User: A lone histidine sits in a loop at one end of an otherwise helical site on GrpE, a co-chaperone from Gammaproteobacteria. Here are that target and a minibinder designed against it.

Target: MSGWIEIRRNAGMTVENTKAEDQVEKPEATEAETSADVEAAVVDPILEEAAASEEQAEEQVIDDTARRIEELEEQLAQSKDQTLRAHAEAMNIKRRAEQDVEKAHKFALEKFVNELIPVVDSLEKGIESAEQGDGSHETMLEGMRLTHKQLLDALAKFQVLQVNPEGEPFDPNFHQAISMVPNPDMEPNTVMNVFQKGYTLNGRVIRPAMVVVSSAA

Starting binder: SNGSGSGSLSEELRELYEEAEELVAFLEGRTKYFVEEAAKSDNETLKLIMNRRASSLARAKASLSN

Structure prediction before any mutation:
Amino acid sequence: MSGWIEIRRNAGMTVENTKAEDQVEKPEATEAETSADVEAAVVDPILEEAAASEEQAEEQVIDDTARRIEELEEQLAQSKDQTLRAHAEAMNIKRRAEQDVEKAHKFALEKFVNELIPVVDSLEKGIESAEQGDGSHETMLEGMRLTHKQLLDALAKFQVLQVNPEGEPFDPNFHQAISMVPNPDMEPNTVMNVFQKGYTLNGRVIRPAMVVVSSAA
Amino acid sequence: SNGSGSGSLSEELRELYEEAEELVAFLEGRTKYFVEEAAKSDNETLKLIMNRRASSLARAKASLSN
């Protein structure tokens, strides 16, 4: 009954224009009305009524079309608004996803650092082994010391810092005590030896220093 | 790098990955030298340490590919 295409003005009307065309056809039976008596009636009342009916049909079509246009414009506005909101939401999701990817990449290097730490450990053990030798490896030892320095400097660029707390107070945030040993020559709770050096990444401990801590004698 | 001024966070990460790859290449060269020099030695502990270093470096390199 209402217009099926929404327009700016609501149009809801069966297109029964057939009334106008059927009126012309059916009132041909009113052609009997157009005999002598009907000549006057045909001239005035029938023509006048047909003109009025046509004018009303035209006004009804105009109103239906205006109503449909109004409905369509409202639907278009709603669709545009939904599109703008969907776009804004999509942009926010994209921005969040990009931030999440960047965070993941920032700490994805943690796996690389964890695999690189044993390389540093091996280099440090190699230096210790060569220092305990008879000095037959002096050129290699100097190369290892230089490489060690360059490796620690490079790790610092990755925000990776070595924790080597020998002689410092024990700090449970960065150190893990593997034993406590009475030592009258030190203040209690002081790192005596470092068995395994620790590392931080961006200030977060990725490996605590494994240490021996002094205790009261 | 093509970043100037603030540089985005993703540009900093890209530079870090490039530096990580360069560091691995540097360490590969140094490790090869150390393994070769240790092989000339009768110090079995040193040989073992340097070969273990090469294995550790290979794992670190692989982590960058993932």

How do they fit together?

Advisor: The binder lays two helices along the site, and the loop between them meets that histidine, H137. The binder has 66 residues, and every higher number here belongs to the target. All structures, gains, losses and neutral effects are computational estimates, not measurements. Each trial is compared with the baseline, the best design so far.

User: Will R59→F let the binder engage the target more strongly?

Advisor: No, far less strongly, by prediction. R59, in the second helix, forms a salt bridge with the target's E115. Phenylalanine cannot pair with that charge, which may explain the loss, but the variant has no reliable pose to inspect.

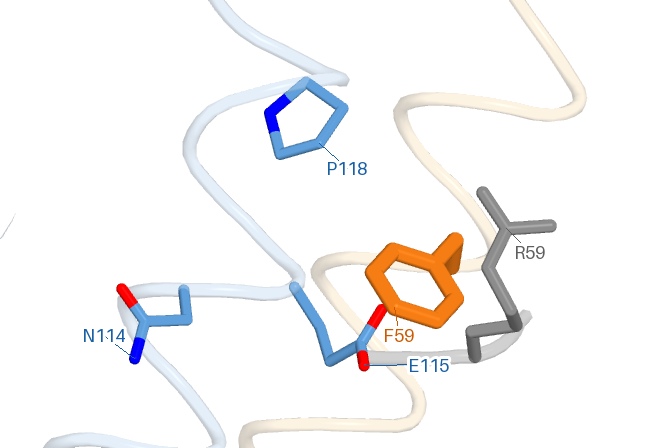
R59→F laid onto the earlier pose near N114, E115 and P118, with the old side chain gray, the new one orange and target residues blue. Each close-up shows one of several predicted models, with close polar atoms joined by dashes; the text follows the consensus of the predictions, so the two can differ.

User: Does M50→V + R52→Q sacrifice binding strength?

Advisor: No, predicted strength improves, and both mutations enter the baseline. In the second helix, V50 gives up methionine's packing against M140 and M144, while position 52 only grazes S122 before and after. The backbones of I49 and R53 gain hydrogen bonds to S122, so the helix may sit better. This trial cannot divide the credit.

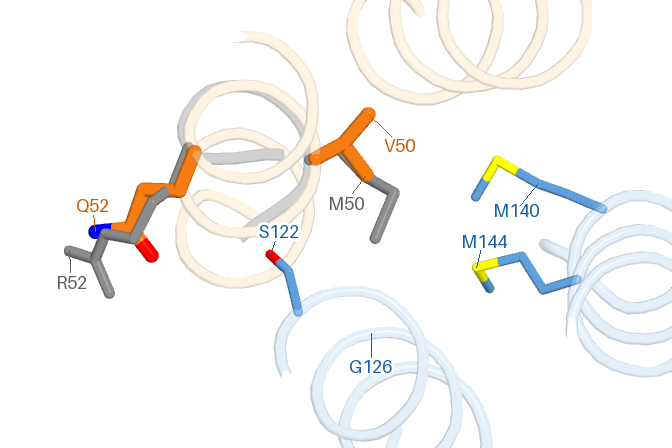
M50→V + R52→Q with the target's S122, G126, M140 and M144.

User: How does Y17→V + I49→V look for binding?

Advisor: Very poor; modelled binding deteriorates sharply. Y17, in the first helix, hydrogen-bonds to H105 and lies against H105 and L109, whereas valine makes no lasting contact. V49 keeps S122 and K125 but loses G126. Both side chains may be too short, though their effects are not separated.

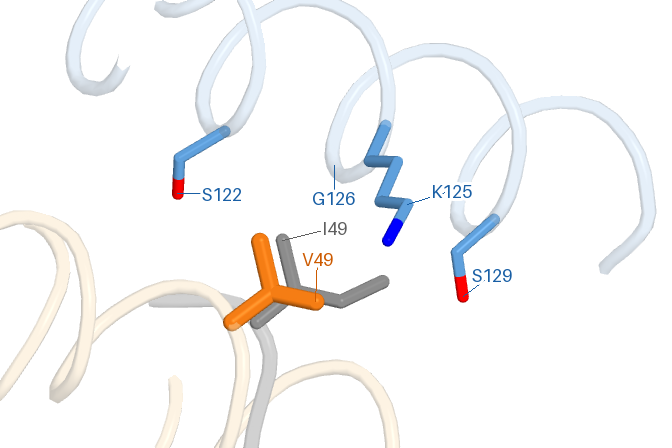
I49→V beside the target's S122, K125, G126 and S129.

User: I'd welcome your opinion on whether L27→V + R59→K pushes affinity up or down.

Advisor: Down, the prediction says. L27 rests against L151, while the shorter valine just brushes it and V119. K59 keeps the positive charge but hardly reaches E115, and the salt bridge disappears. Either loss could be responsible.

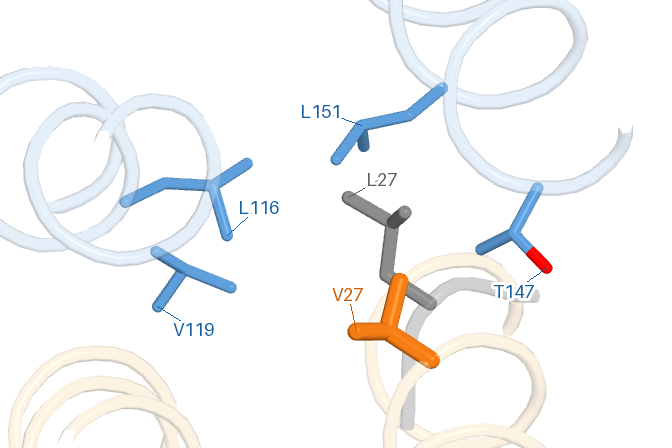
L27→V among the target's L116, V119, T147 and L151.

User: Will S63→D give a stronger hold on the target?

Advisor: No, a much weaker one is expected. Near the binder's end, S63 fits against K111 and F112 and hydrogen-bonds to the F112 backbone. Aspartate trades that bond for a salt bridge with K111, but brings its negative charge close to E115. Repulsion and the lost bond plausibly outweigh the new pairing.

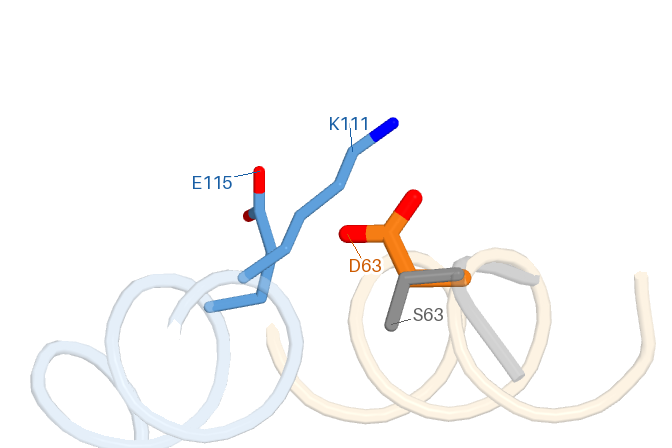
S63→D near the target's K111 and E115, with the old binder laid onto the new pose.

User: Does Y17→F cost any binding strength?

Advisor: No, computed strength is preserved, and the baseline keeps tyrosine. Without the hydroxyl, the ring loses its hydrogen bonds to H105 and its contact with L109, settling against A108 instead. Those bonds seem dispensable when a ring still meets the target.

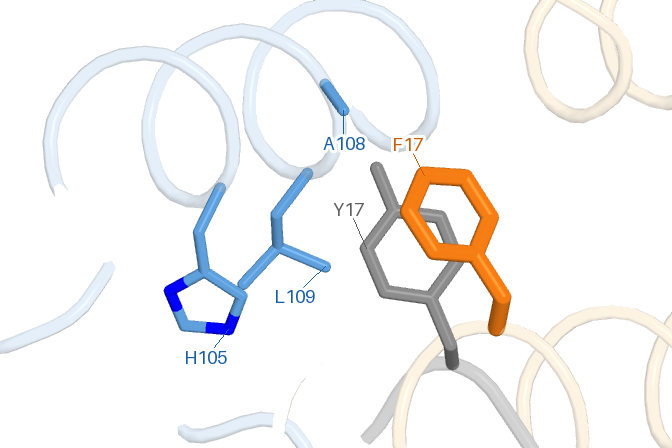
Y17→F with the target's H105, A108 and L109.

User: How does L16→D look?

Advisor: Unremarkable, with predicted binding essentially unchanged, so leucine stays. L16, in the first helix, contacts L109 and F158, and aspartate retains only F158. Elsewhere, R53 gains hydrogen bonds to S122. That might compensate, but the contacts do not clearly explain why a charge is tolerated here.

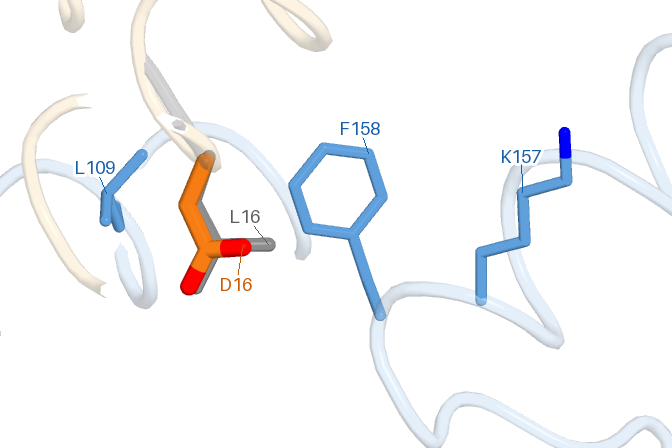
L16→D beside the target's L109, K157 and F158.

User: Does E19→M push affinity up or down?

Advisor: Neither direction, it seems from the modelling, and E19 stays. Glutamate already leans on F158, and methionine adds K157. That extra packing comes with small losses elsewhere, including Y17's hydrogen bond to the H105 backbone.

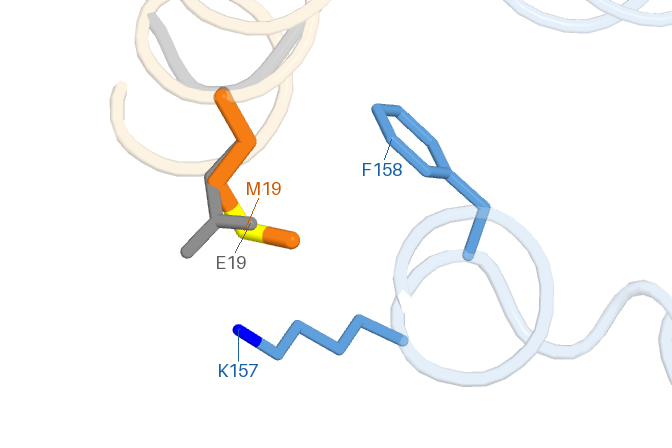
E19→M next to the target's K157 and F158.

User: Will Y17→R + R30→K let the binder engage more strongly?

Advisor: No, less strongly, as computed. R17 finds no stable contact where tyrosine meets H105 and L109. Farther along the first helix, K30 still touches T147 but lacks arginine's hydrogen bond to it. Losing the ring may matter, though the mutation at 30 could also account for the drop.

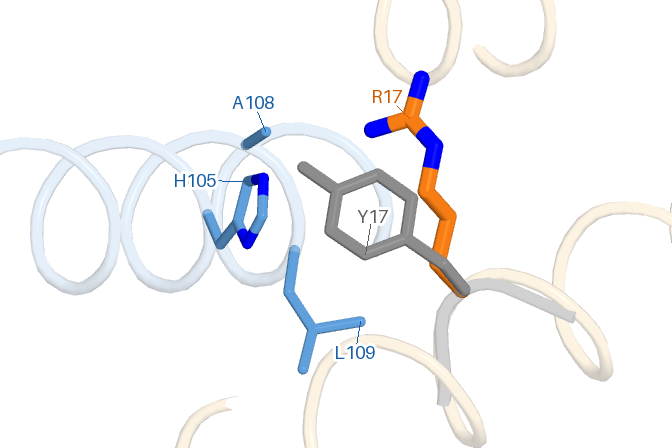
Y17→R near the target's H105, A108 and L109.

User: Does S56→Y sacrifice binding strength?

Advisor: No, modelled strength improves, and Y56 joins the baseline. Serine in this second-helix position touches P118 and V119. Tyrosine contacts only P118, but aromatic rings often pack well against proline. R53 also trades its backbone hydrogen bond to S122 for side-chain bonds to that serine and its backbone. Both changes may contribute.

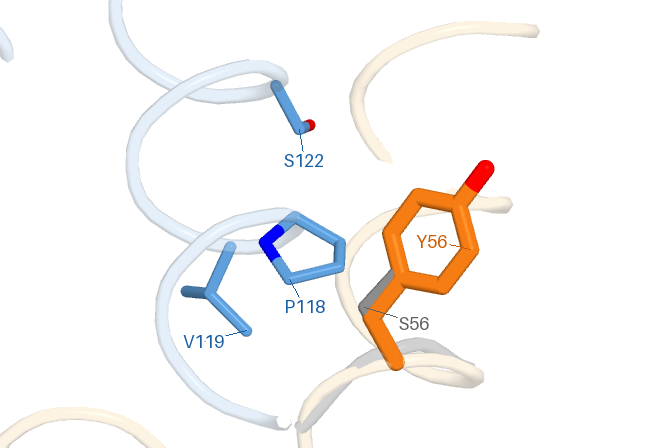
S56→Y with the target's P118, V119 and S122.

User: How does the reversal V50→M look for binding?

Advisor: Poor; predicted binding deteriorates, so valine stays. Methionine regains M140 and M144, but I49 and R53 lose their hydrogen bonds to S122. With this position tested alone, the smaller residue wins despite having no consistent target contact. It probably leaves the helix room to settle against S122.

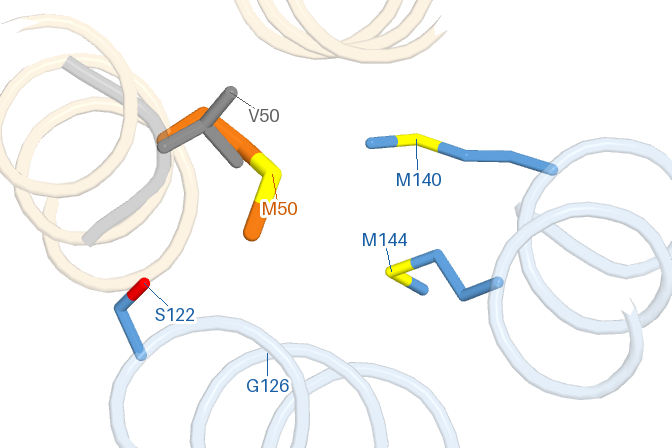
V50→M among the target's S122, G126, M140 and M144.

User: What is your view on Y56→E, up or down?

Advisor: Down, by prediction. Glutamate still touches P118 and makes its own hydrogen bond to S122, while I49 and R53 lose theirs. It may compete for that serine, and it offers the proline no aromatic face.

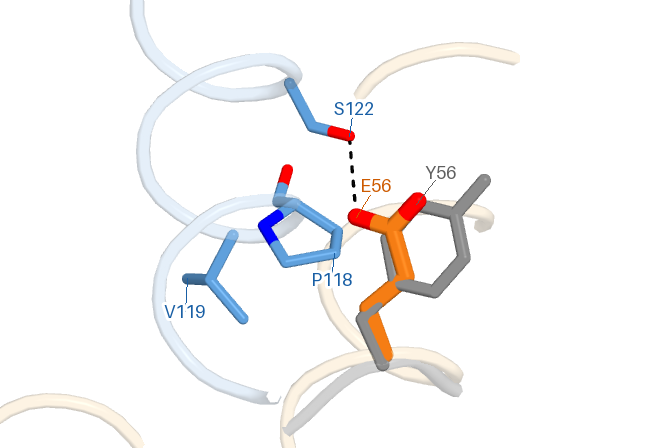
Y56→E beside the target's P118, V119 and S122.

User: Will E19→L + I49→A strengthen the engagement?

Advisor: No, it is expected to weaken. L19 adds K157 to the F158 contact, as methionine does. A49 keeps the backbone bond to S122 but loses isoleucine's packing on S122, K125 and G126, and R53 drops a hydrogen bond. Since methionine at 19 is neutral, position 49 is the likelier cause, though it is not isolated.

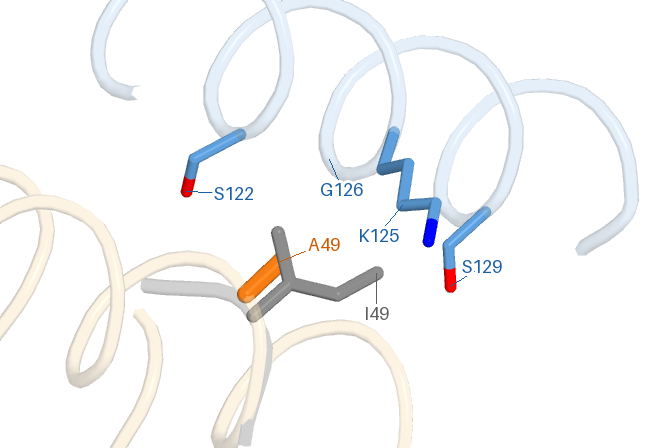
I49→A near the target's S122, K125, G126 and S129.

User: Does A38→Y give up binding strength?

Advisor: No, computed strength holds about level, and alanine stays. Late in the first helix, A38 scarcely reaches M140, whereas tyrosine lies against both M140 and M144. However, the binder's loop loses the hydrogen bonds from S41 to H137 and N43 to S129, and F34 loses T147. The gains and losses may cancel.

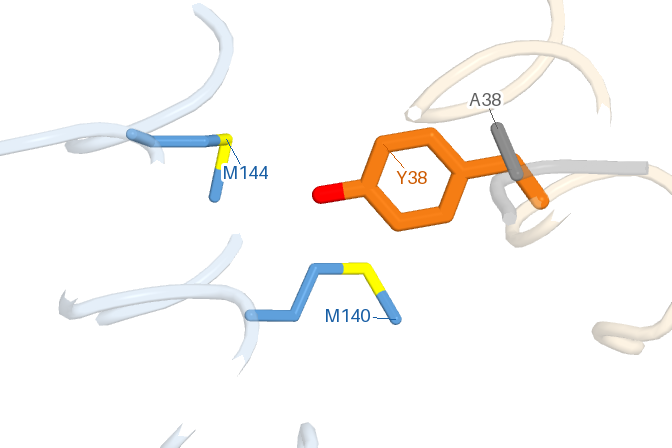
A38→Y with the target's M140 and M144.

User: How does T45→K look for binding?

Advisor: Much the same in the prediction, so it is not kept. At the start of the second helix, threonine and lysine both merely skim S129. The added charge apparently finds no partner.

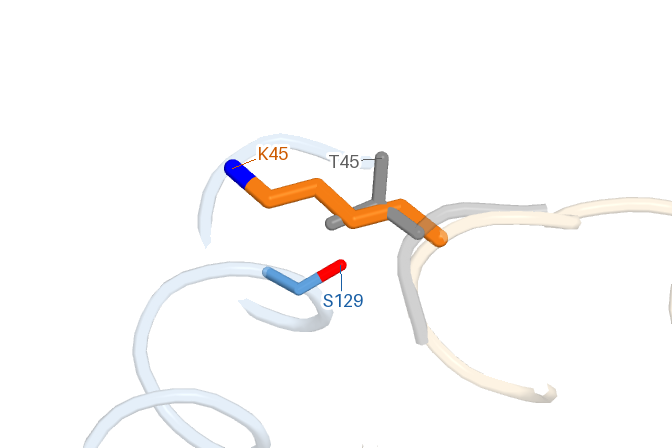
T45→K beside the target's S129.

User: And would you say L9→F moves affinity up or down?

Advisor: Neither, as modelled, and leucine remains. In the loop before the first helix, L9 touches H105, while phenylalanine touches E102 instead. One peripheral contact seems to replace another.

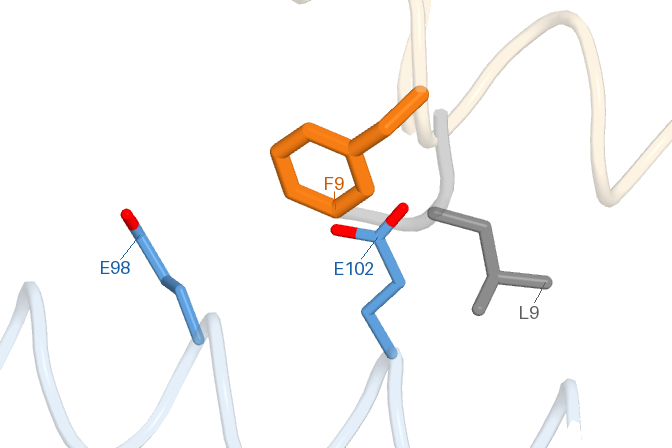
L9→F near the target's E98 and E102, with the old binder laid onto the new pose.

User: Which design comes out best overall?

Advisor: The one carrying M50→V + R52→Q + S56→Y. It is predicted to bind far better than the start, and its interface is modelled with confidence.

Final binder: SNGSGSGSLSEELRELYEEAEELVAFLEGRTKYFVEEAAKSDNETLKLIVNQRASYLARAKASLSN

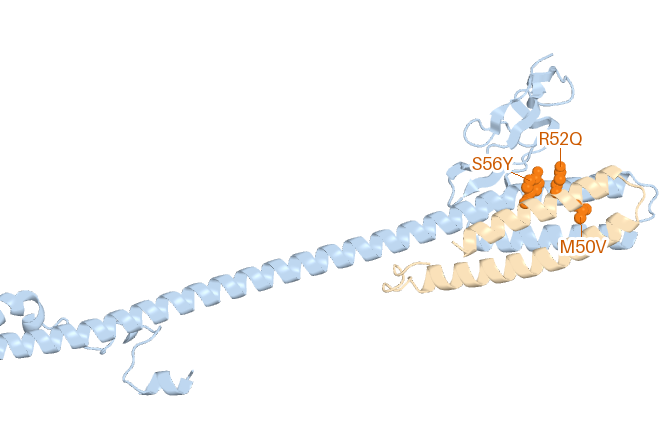
The whole final complex, with the target pale blue, the binder pale orange and side chains that differ from the start as orange spheres.

User: So what does this target want from a binder?

Advisor: The predictions favor a long, largely nonpolar contact held by polar anchors. A20, V24, A60 and L64 gather around the target's F112, L23 and L27 cover L151, and F34 and L46 meet M140. Of these, only L27 is varied, and only in a pair.

In the second helix, they favor valine over methionine at 50 and tyrosine at 56 against P118, with I49 and R53 hydrogen-bonded to S122. Arginine is preferred at 59 beside E115, although the final model shows packing there rather than a salt bridge. Small, neutral serine suits 63. Evidence from paired mutations also points to an aromatic ring at 17, full-sized nonpolar side chains at 27 and 49, and arginine at 30. Positions 9, 16, 19, 38 and 45 tolerate the single mutations tried, without a predicted gain.

They argue against phenylalanine at 59, negative charge at 56 or 63, and added contacts that come at the expense of the hydrogen bonds to S122.